# Reshaping a nanobody against a DUF1327 domain-containing protein

The surface this nanobody covers is formed by a helix and neighbouring β-strands of its target, a DUF1327 domain-containing protein from Hyphomicrobiales. All structures and binding effects here are computed, and none has been measured.

Target sequence: MSEIKLTKVEMRPGGQLLYYVRVNTAAGKVELPIAIMEQGSDASNETKVLQSSLAIAEELEGSIRFHLEAKP

Starting nanobody (VHH): QVQLQESGGGLVQAGGSLRLSCAASRSTTIILSANWYRQPPGMQRELVATIDHRGRTNYADSVKGRFTISRDRARNTVYLQMNSLKPEDTGVYYCNAEIYDWATFLVPDYWGQGTQVTVSS

The two are predicted to dock like this:
Amino acid sequence: MSEIKLTKVEMRPGGQLLYYVRVNTAAGKVELPIAIMEQGSDASNETKVLQSSLAIAEELEGSIRFHLEAKP
Amino acid sequence: QVQLQESGGGLVQAGGSLRLSCAASRSTTIILSANWYRQPPGMQRELVATIDHRGRTNYADSVKGRFTISRDRARNTVYLQMNSLKPEDTGVYYCNAEIYDWATFLVPDYWGQGTQVTVSS
């Protein structure tokens, strides 16, 4: 069973917030660093982090599929 | 300035075609999703087309069947193919994209400066 943990690890100038998205899987841990602009609340910040993480995960899937299909 | 650059605009007769391009210039960036907007003369900017990382697309009703948004992953470039152009399609077209920057981990939302499309009768 996979678990997802969001940790705000840094507040950068200009309202940037760095989060680590950590996913524990049966095969090991996956960690994705995501910096977002402040959204106005902790709940909205975490929603933005998850949305961005999903977009990156879906892009990773798409890139892998593209590579597998781009055979000579 | 913005990290996105539009190209491909110009003057075309009604019924003609144009292909707009939007390219991210930095090698540390990955386009996650992209949109094309347009601003007709004297009107507010409006969404024309969207594409997500999986290639799922959505279009404004006024352009469905005539416009196609696409992405070239190898070139890190997004296109808008505009066919069967009408004078009503005249306006400044803007590229907007959400990008993941591997150098900073930032997920910024960038806008291009716009490219003029003019469709004559």

Residues are numbered sequentially along each chain, without an antibody numbering scheme. Every substitution is in the binder, and each variant is built on and compared with the running best. Initially that is the starting nanobody, which cannot be placed on the target with confidence.

## Y100F/F105P

What happens when CDR3 loses the hydroxyl of Tyr100 and trades Phe105 for proline?

Prediction: Affinity is expected to decrease. Neither design has a reliable pose, so contacts offer no explanation, and the two substitutions cannot be judged separately. The starting nanobody remains the running best.

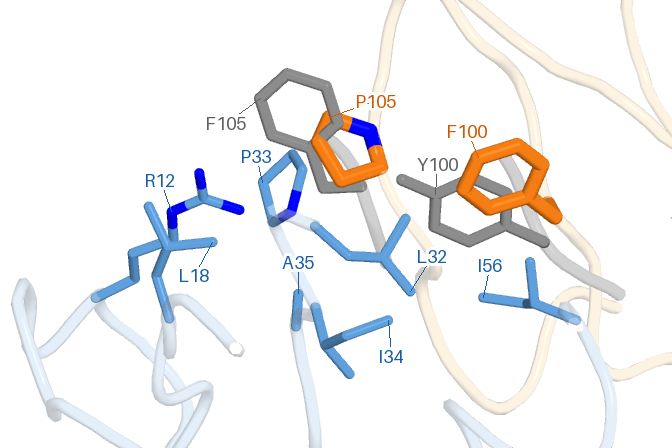
Y100F/F105P is shown with old side chains in gray, new ones in orange and target residues in blue, including Leu18, Pro33, Ala35 and Ile56. Each close-up shows one of several predicted models, with close polar atoms joined by dashes; the description keeps to bonds found in a majority of the models.

## Y100E

How does an acidic glutamate fare in place of Tyr100 in CDR3?

Prediction: The substitution is expected to reduce affinity and is dropped. It exchanges an aromatic ring for a negative charge, but the binder's placement stays too uncertain to say why that matters.

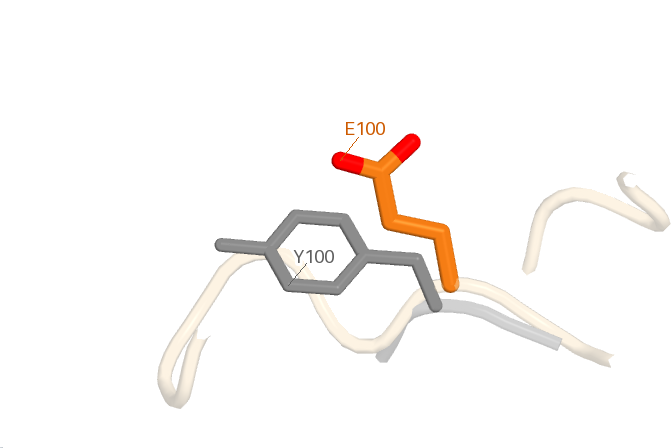
Y100E is shown with the old binder laid onto the new pose and no target residue near enough to draw.

## L32H

What does a polar histidine do in place of Leu32 in CDR1?

Prediction: Predicted affinity decreases, and the starting sequence stands. Histidine is less hydrophobic than leucine, though without a dependable pose for either design, no particular contact can be blamed.

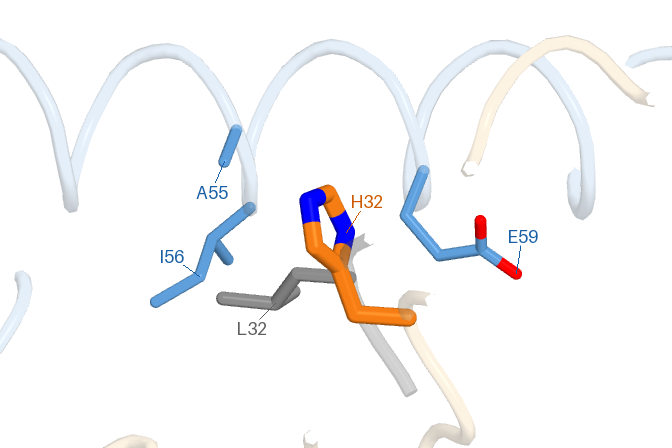
L32H is shown with target Ala55, Ile56 and Glu59.

## H53Q/L106F

What follows from putting glutamine at position 53 of CDR2 and phenylalanine at position 106 of CDR3?

Prediction: Predicted affinity increases greatly, making this the running best. A credible pose now emerges. Binder Gln53 rests against Ala55 and Glu58 of the target helix, while binder Phe106 lies across Gln16, Ala35, Ile36 and Met37 of the strands. A broad ring plausibly suits that largely nonpolar patch, and glutamine suits a partly polar helix face. This variant cannot apportion the gain between them.

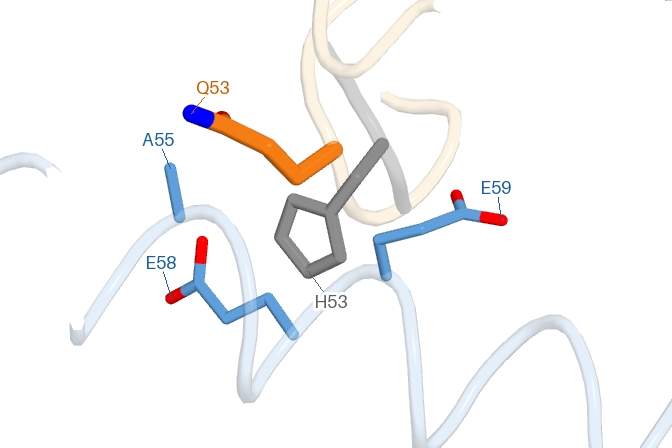
H53Q is shown with target Ala55, Glu58 and Glu59.

## R54H/F106Y

What if Arg54 in CDR2 becomes histidine while Phe106 in CDR3 gains a hydroxyl?

Prediction: The pair is expected to reduce affinity and is not kept. Binder His54 touches target Glu58, as arginine does, and adds a hydrogen bond to it. Binder Tyr106 retains target Gln16, Ala35 and Ile36 but loses Met37. That lost packing may outweigh the new bond, although either substitution could be responsible.

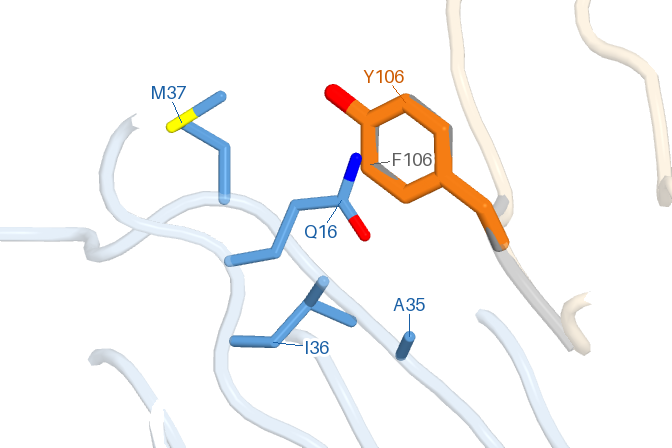
F106Y is shown with target Gln16, Ala35, Ile36 and Met37.

## F106D

What is the effect of a short, acidic aspartate in place of Phe106?

Prediction: Predicted affinity decreases sharply, so Phe106 stays. With the ring gone from target Gln16, Ala35, Ile36 and Met37, the pose is no longer trustworthy. Aspartate is probably too small to cover this patch, and its charge is costly to bury against nonpolar groups.

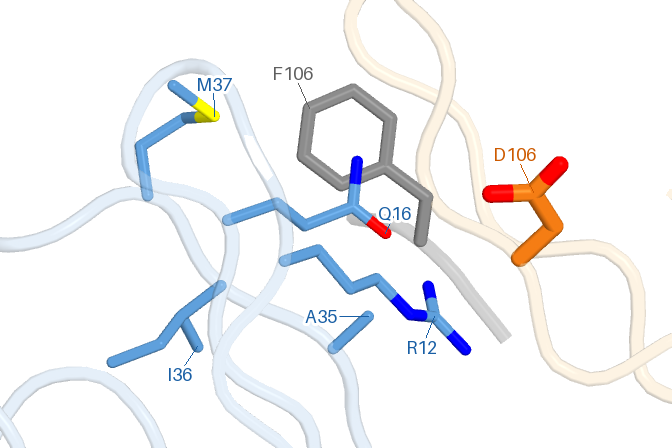
F106D is shown with target Arg12, Gln16, Ala35, Ile36 and Met37.

## V107Y

How does the interface respond when Val107 in CDR3 grows into tyrosine?

Prediction: Affinity is expected to increase, and V107Y joins the running best. Valine touches target Ile34 and Ser52, whereas tyrosine touches Ser52 and Ala55, and both keep a main-chain hydrogen bond with target Ala35. The longer side chain seems to reach further along the helix while its backbone holds the strand. The gain comes even though binder Glu98 loses its salt bridge with target Lys48.

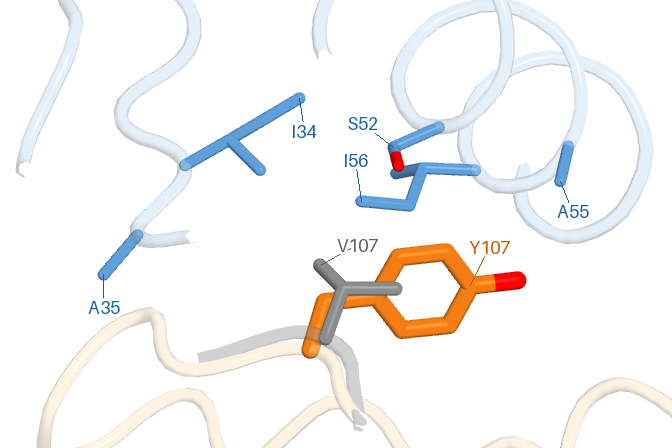
V107Y is shown with target Ile34, Ala35, Ser52, Ala55 and Ile56.

## Y107F

What happens if Tyr107 keeps its ring but loses its hydroxyl?

Prediction: A large decrease in affinity is predicted, and Tyr107 is retained. Phenylalanine makes the same backbone hydrogen bond with target Ala35 and the same contacts with Ser52 and Ala55, so these do not explain the result. The hydroxyl appears important, but no partner for it is evident.

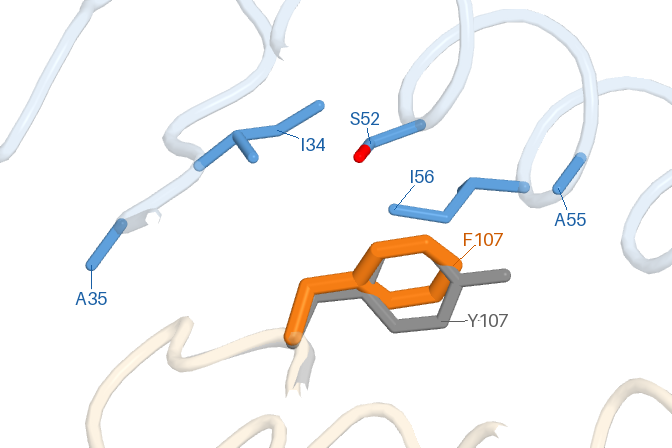
Y107F is shown with target Ile34, Ala35, Ser52, Ala55 and Ile56.

## P108Q

What comes of replacing Pro108 in CDR3 with glutamine?

Prediction: This substitution is expected to enhance affinity and is carried forward. Proline has no lasting contact with the target, and glutamine only grazes Met37. Meanwhile, binder Leu32 loses its packing against target Ala55 and Ile56. These contacts hardly account for a gain. Removing proline's backbone constraint may let the adjacent loop residues settle better.

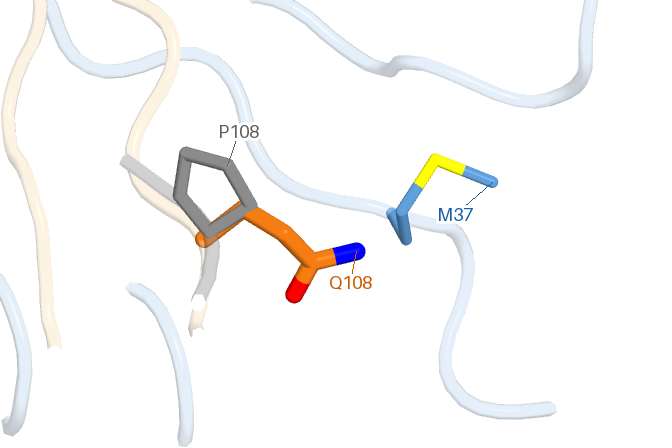
P108Q is shown with target Met37.

## I30V

What does shortening Ile30 in CDR1 to valine do?

Prediction: Predicted affinity is essentially unchanged, and the running best keeps isoleucine. Both side chains lean on target Glu59, suggesting that the extra carbon contributes little there.

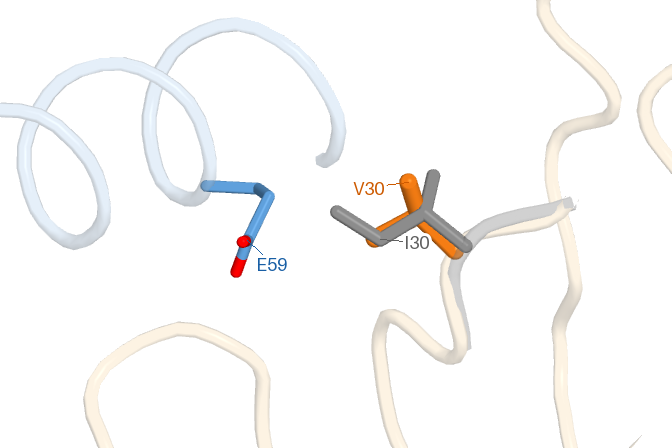
I30V is shown with target Glu59.

## A103D

How does a negative charge fare in place of Ala103 in CDR3?

Prediction: Affinity is expected to stay about level, and A103D is not adopted. Neither residue consistently touches the target, so the charge probably remains in water.

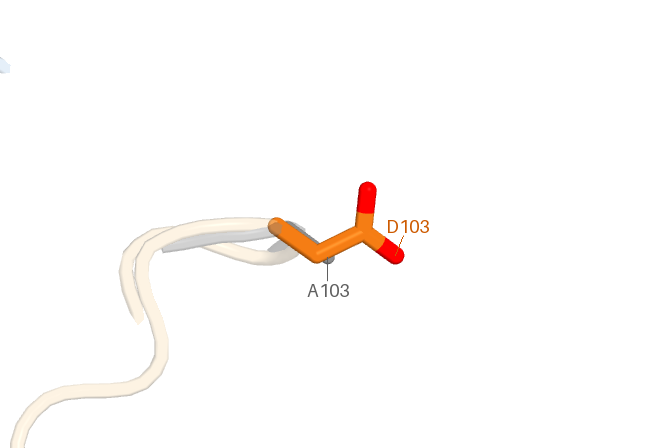
A103D is shown with no target residue close enough to draw.

## F106E

What happens when Phe106 becomes glutamate, one carbon longer than aspartate?

Prediction: Predicted affinity decreases, leaving Phe106 in place. Glutamate touches and hydrogen-bonds to target Gln16 but gives up Ala35, Ile36 and Met37. Elsewhere, binder Leu32 gains packing on target Ile56, and binder Gln108 on Met37. These additions apparently cannot replace the ring's nonpolar coverage.

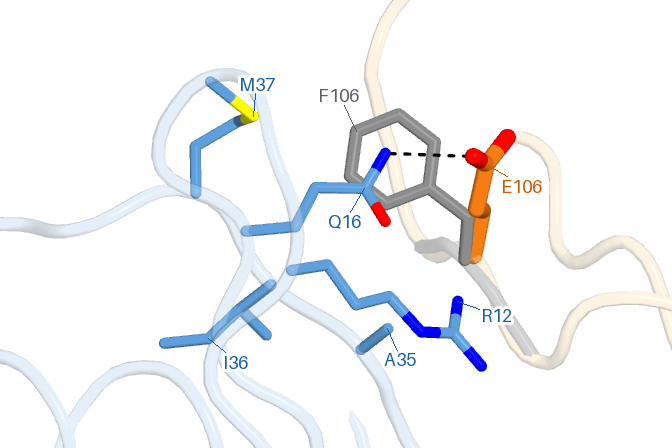
F106E is shown with target Arg12, Gln16, Ala35, Ile36 and Met37.

## I30V/A103D

What do valine at position 30 and aspartate at position 103 do together?

Prediction: No appreciable change in affinity is predicted, and neither is kept. Binder Val30 meets target Glu59 just as isoleucine does, and position 103 still has no regular partner. The pair behaves like each substitution alone.

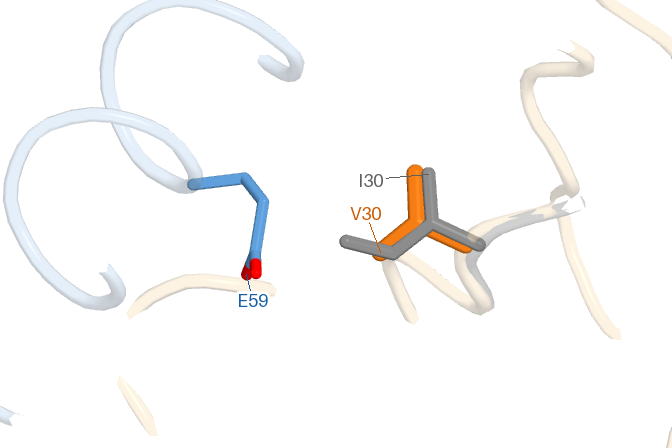
I30V is shown with target Glu59.

## R54P

What results from exchanging Arg54 in CDR2 for proline?

Prediction: Affinity is expected to decrease steeply, and the variant is discarded. In the current running best, arginine both touches target Glu58 and forms a salt bridge with it. Proline keeps only the packing. Contact with target Ile56 also shifts, with binder Tyr107 losing it and binder Leu32 gaining it. Proline removes the charge and restricts the backbone, so it may disturb both the loop and the binder's seating.

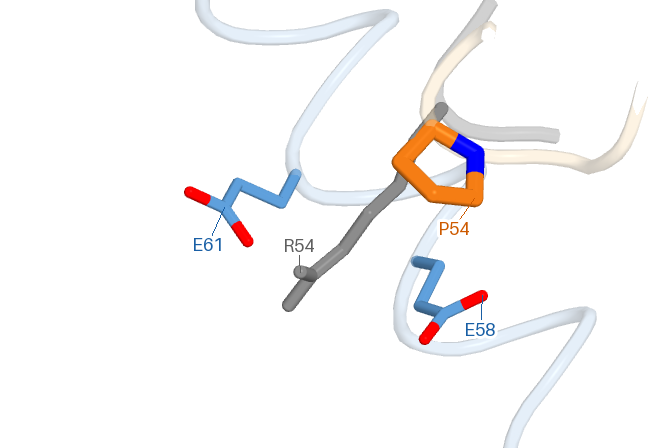
R54P is shown with target Glu58 and Glu61.

## R54K

How does lysine, another basic residue, compare with Arg54?

Prediction: Predicted affinity holds about steady, and arginine stays. Lysine lies against target Glu58 without forming the salt bridge, so loss of that bridge alone is unlikely to explain the proline result. A flexible backbone or a positive charge near the acidic helix may matter more.

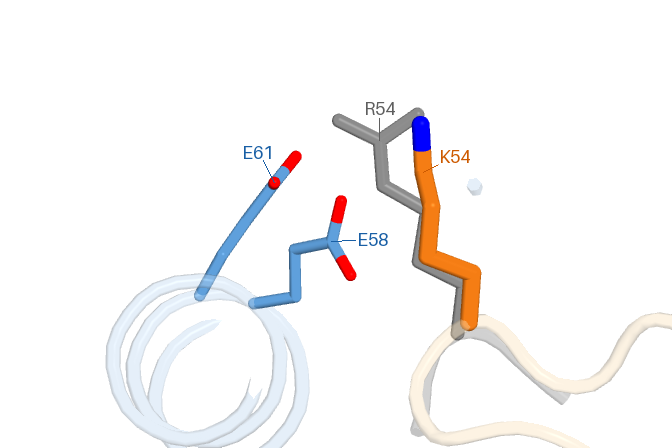
R54K is shown with target Glu58 and Glu61.

## L32M

What changes when Leu32 in CDR1 becomes a longer, unbranched methionine?

Prediction: The substitution is expected to leave affinity much the same and is not carried forward. Leucine touches target Glu59, and methionine also reaches Ala55 and Ile56. The wider contact brings no evident benefit, perhaps because confining a flexible side chain has its own cost.

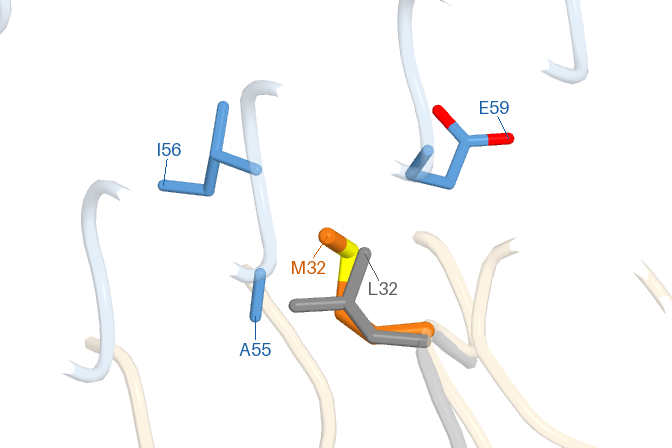
L32M is shown with target Ala55, Ile56 and Glu59.

## I30R

What does a positively charged arginine do in place of Ile30?

Prediction: Predicted affinity hardly moves, so the running best is unchanged. Arginine keeps the packing against target Glu59 and adds a salt bridge to it, while binder Leu32 picks up target Ala55. The new ion pair may do little more than repay the cost of displacing water from the charges.

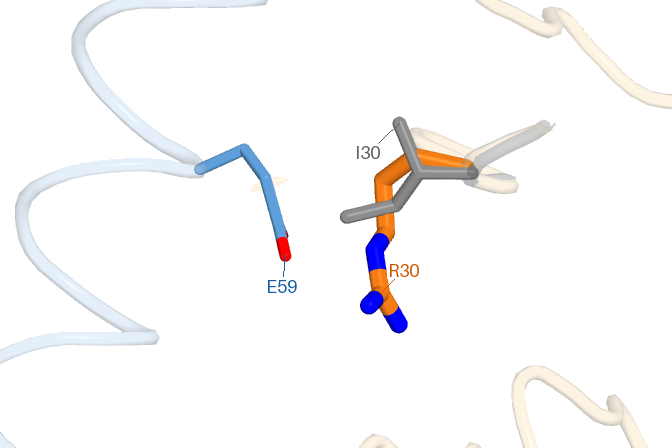
I30R is shown with target Glu59.

## F105L/F106L

What if the adjacent CDR3 rings, Phe105 and Phe106, both become leucine?

Prediction: This pair is expected to reduce affinity, and both rings stay. Binder Leu105 preserves the packing on target Leu18 and Pro33 and the backbone hydrogen bond with Ala35. Binder Leu106 keeps target Gln16, Ala35 and Ile36 but misses Met37, which binder Gln108 now rests against. Smaller side chains probably cover the strands less fully, though the loss cannot be assigned to one position.

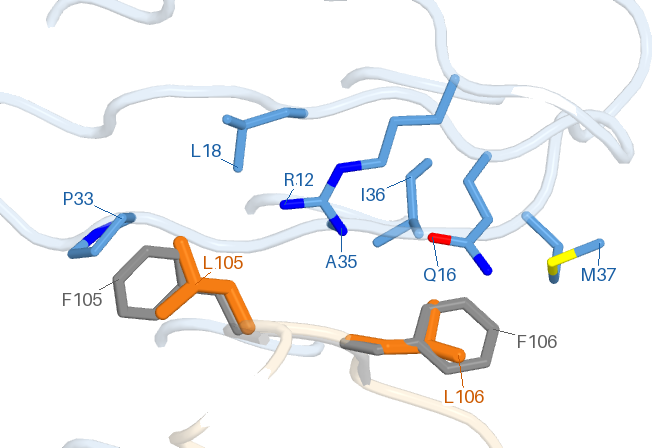
F105L/F106L is shown with target Gln16, Leu18, Pro33, Ala35, Ile36 and Met37.

## Y100I

How does a branched, nonpolar isoleucine fare in place of Tyr100 in CDR3?

Prediction: Predicted affinity decreases, and tyrosine is kept. Both residues touch target Ile56, but only tyrosine hydrogen-bonds to the backbone of target Pro33. Binder Tyr107 also loses contact with Ile56. Tyrosine seems to link strand and helix through its hydroxyl and ring, a reading consistent with the earlier variants at this position.

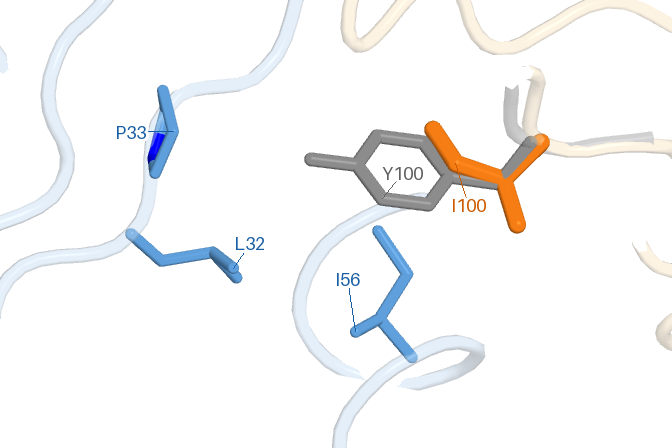
Y100I is shown with target Leu32, Pro33 and Ile56.

## The overall best design

The best design carries H53Q/L106F/V107Y/P108Q. Its predicted affinity is far higher than that of the starting nanobody, and its interface is modelled with moderate confidence.

Final sequence: QVQLQESGGGLVQAGGSLRLSCAASRSTTIILSANWYRQPPGMQRELVATIDQRGRTNYADSVKGRFTISRDRARNTVYLQMNSLKPEDTGVYYCNAEIYDWATFFYQDYWGQGTQVTVSS

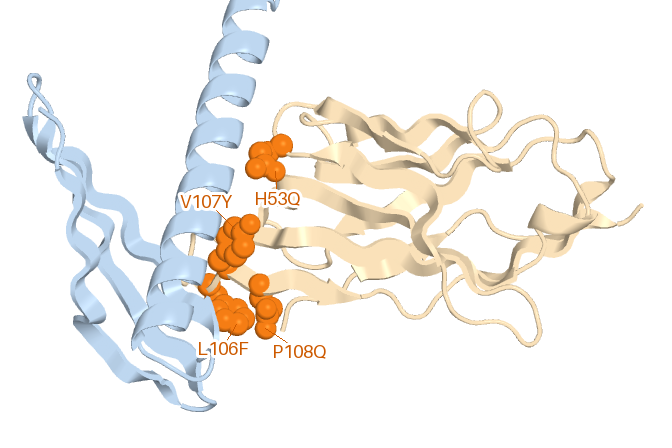
The whole final complex is shown with the target in pale blue, the binder in pale orange and side chains that differ from the start as orange spheres.

## What this target wants from a binder

The predictions favor an aromatic CDR3 lying along the target's strands. Binder Phe105 covers target Leu18 and Pro33, and binder Phe106 spans Gln16, Ala35, Ile36 and Met37. Backbone hydrogen bonds join binder positions 105 and 107 to target Ala35, and binder Thr104 to target Arg12. Tyrosine is preferred at 100, where it links target Pro33 and Ile56, and at 107, where it meets Lys48, Ser52, Ala55 and Ile56 of the helix. Glutamine is favored over proline at 108.

The acidic part of the helix is met by polar and basic residues. Binder Gln53 hydrogen-bonds to target Glu58, and arginine or lysine serves beside it at 54. Binder framework residues Arg71 and Arg73 form salt bridges with target Glu59, although neither is tested by substitution. Binder positions 30 and 103 tolerate the changes tried, and 32 accepts methionine.

The predictions argue against acidic residues at 106, proline at 54, phenylalanine at 107, glutamate or isoleucine at 100 and, in the starting background, histidine at 32. Extra packing or another salt bridge from CDR1 is not by itself expected to enhance affinity.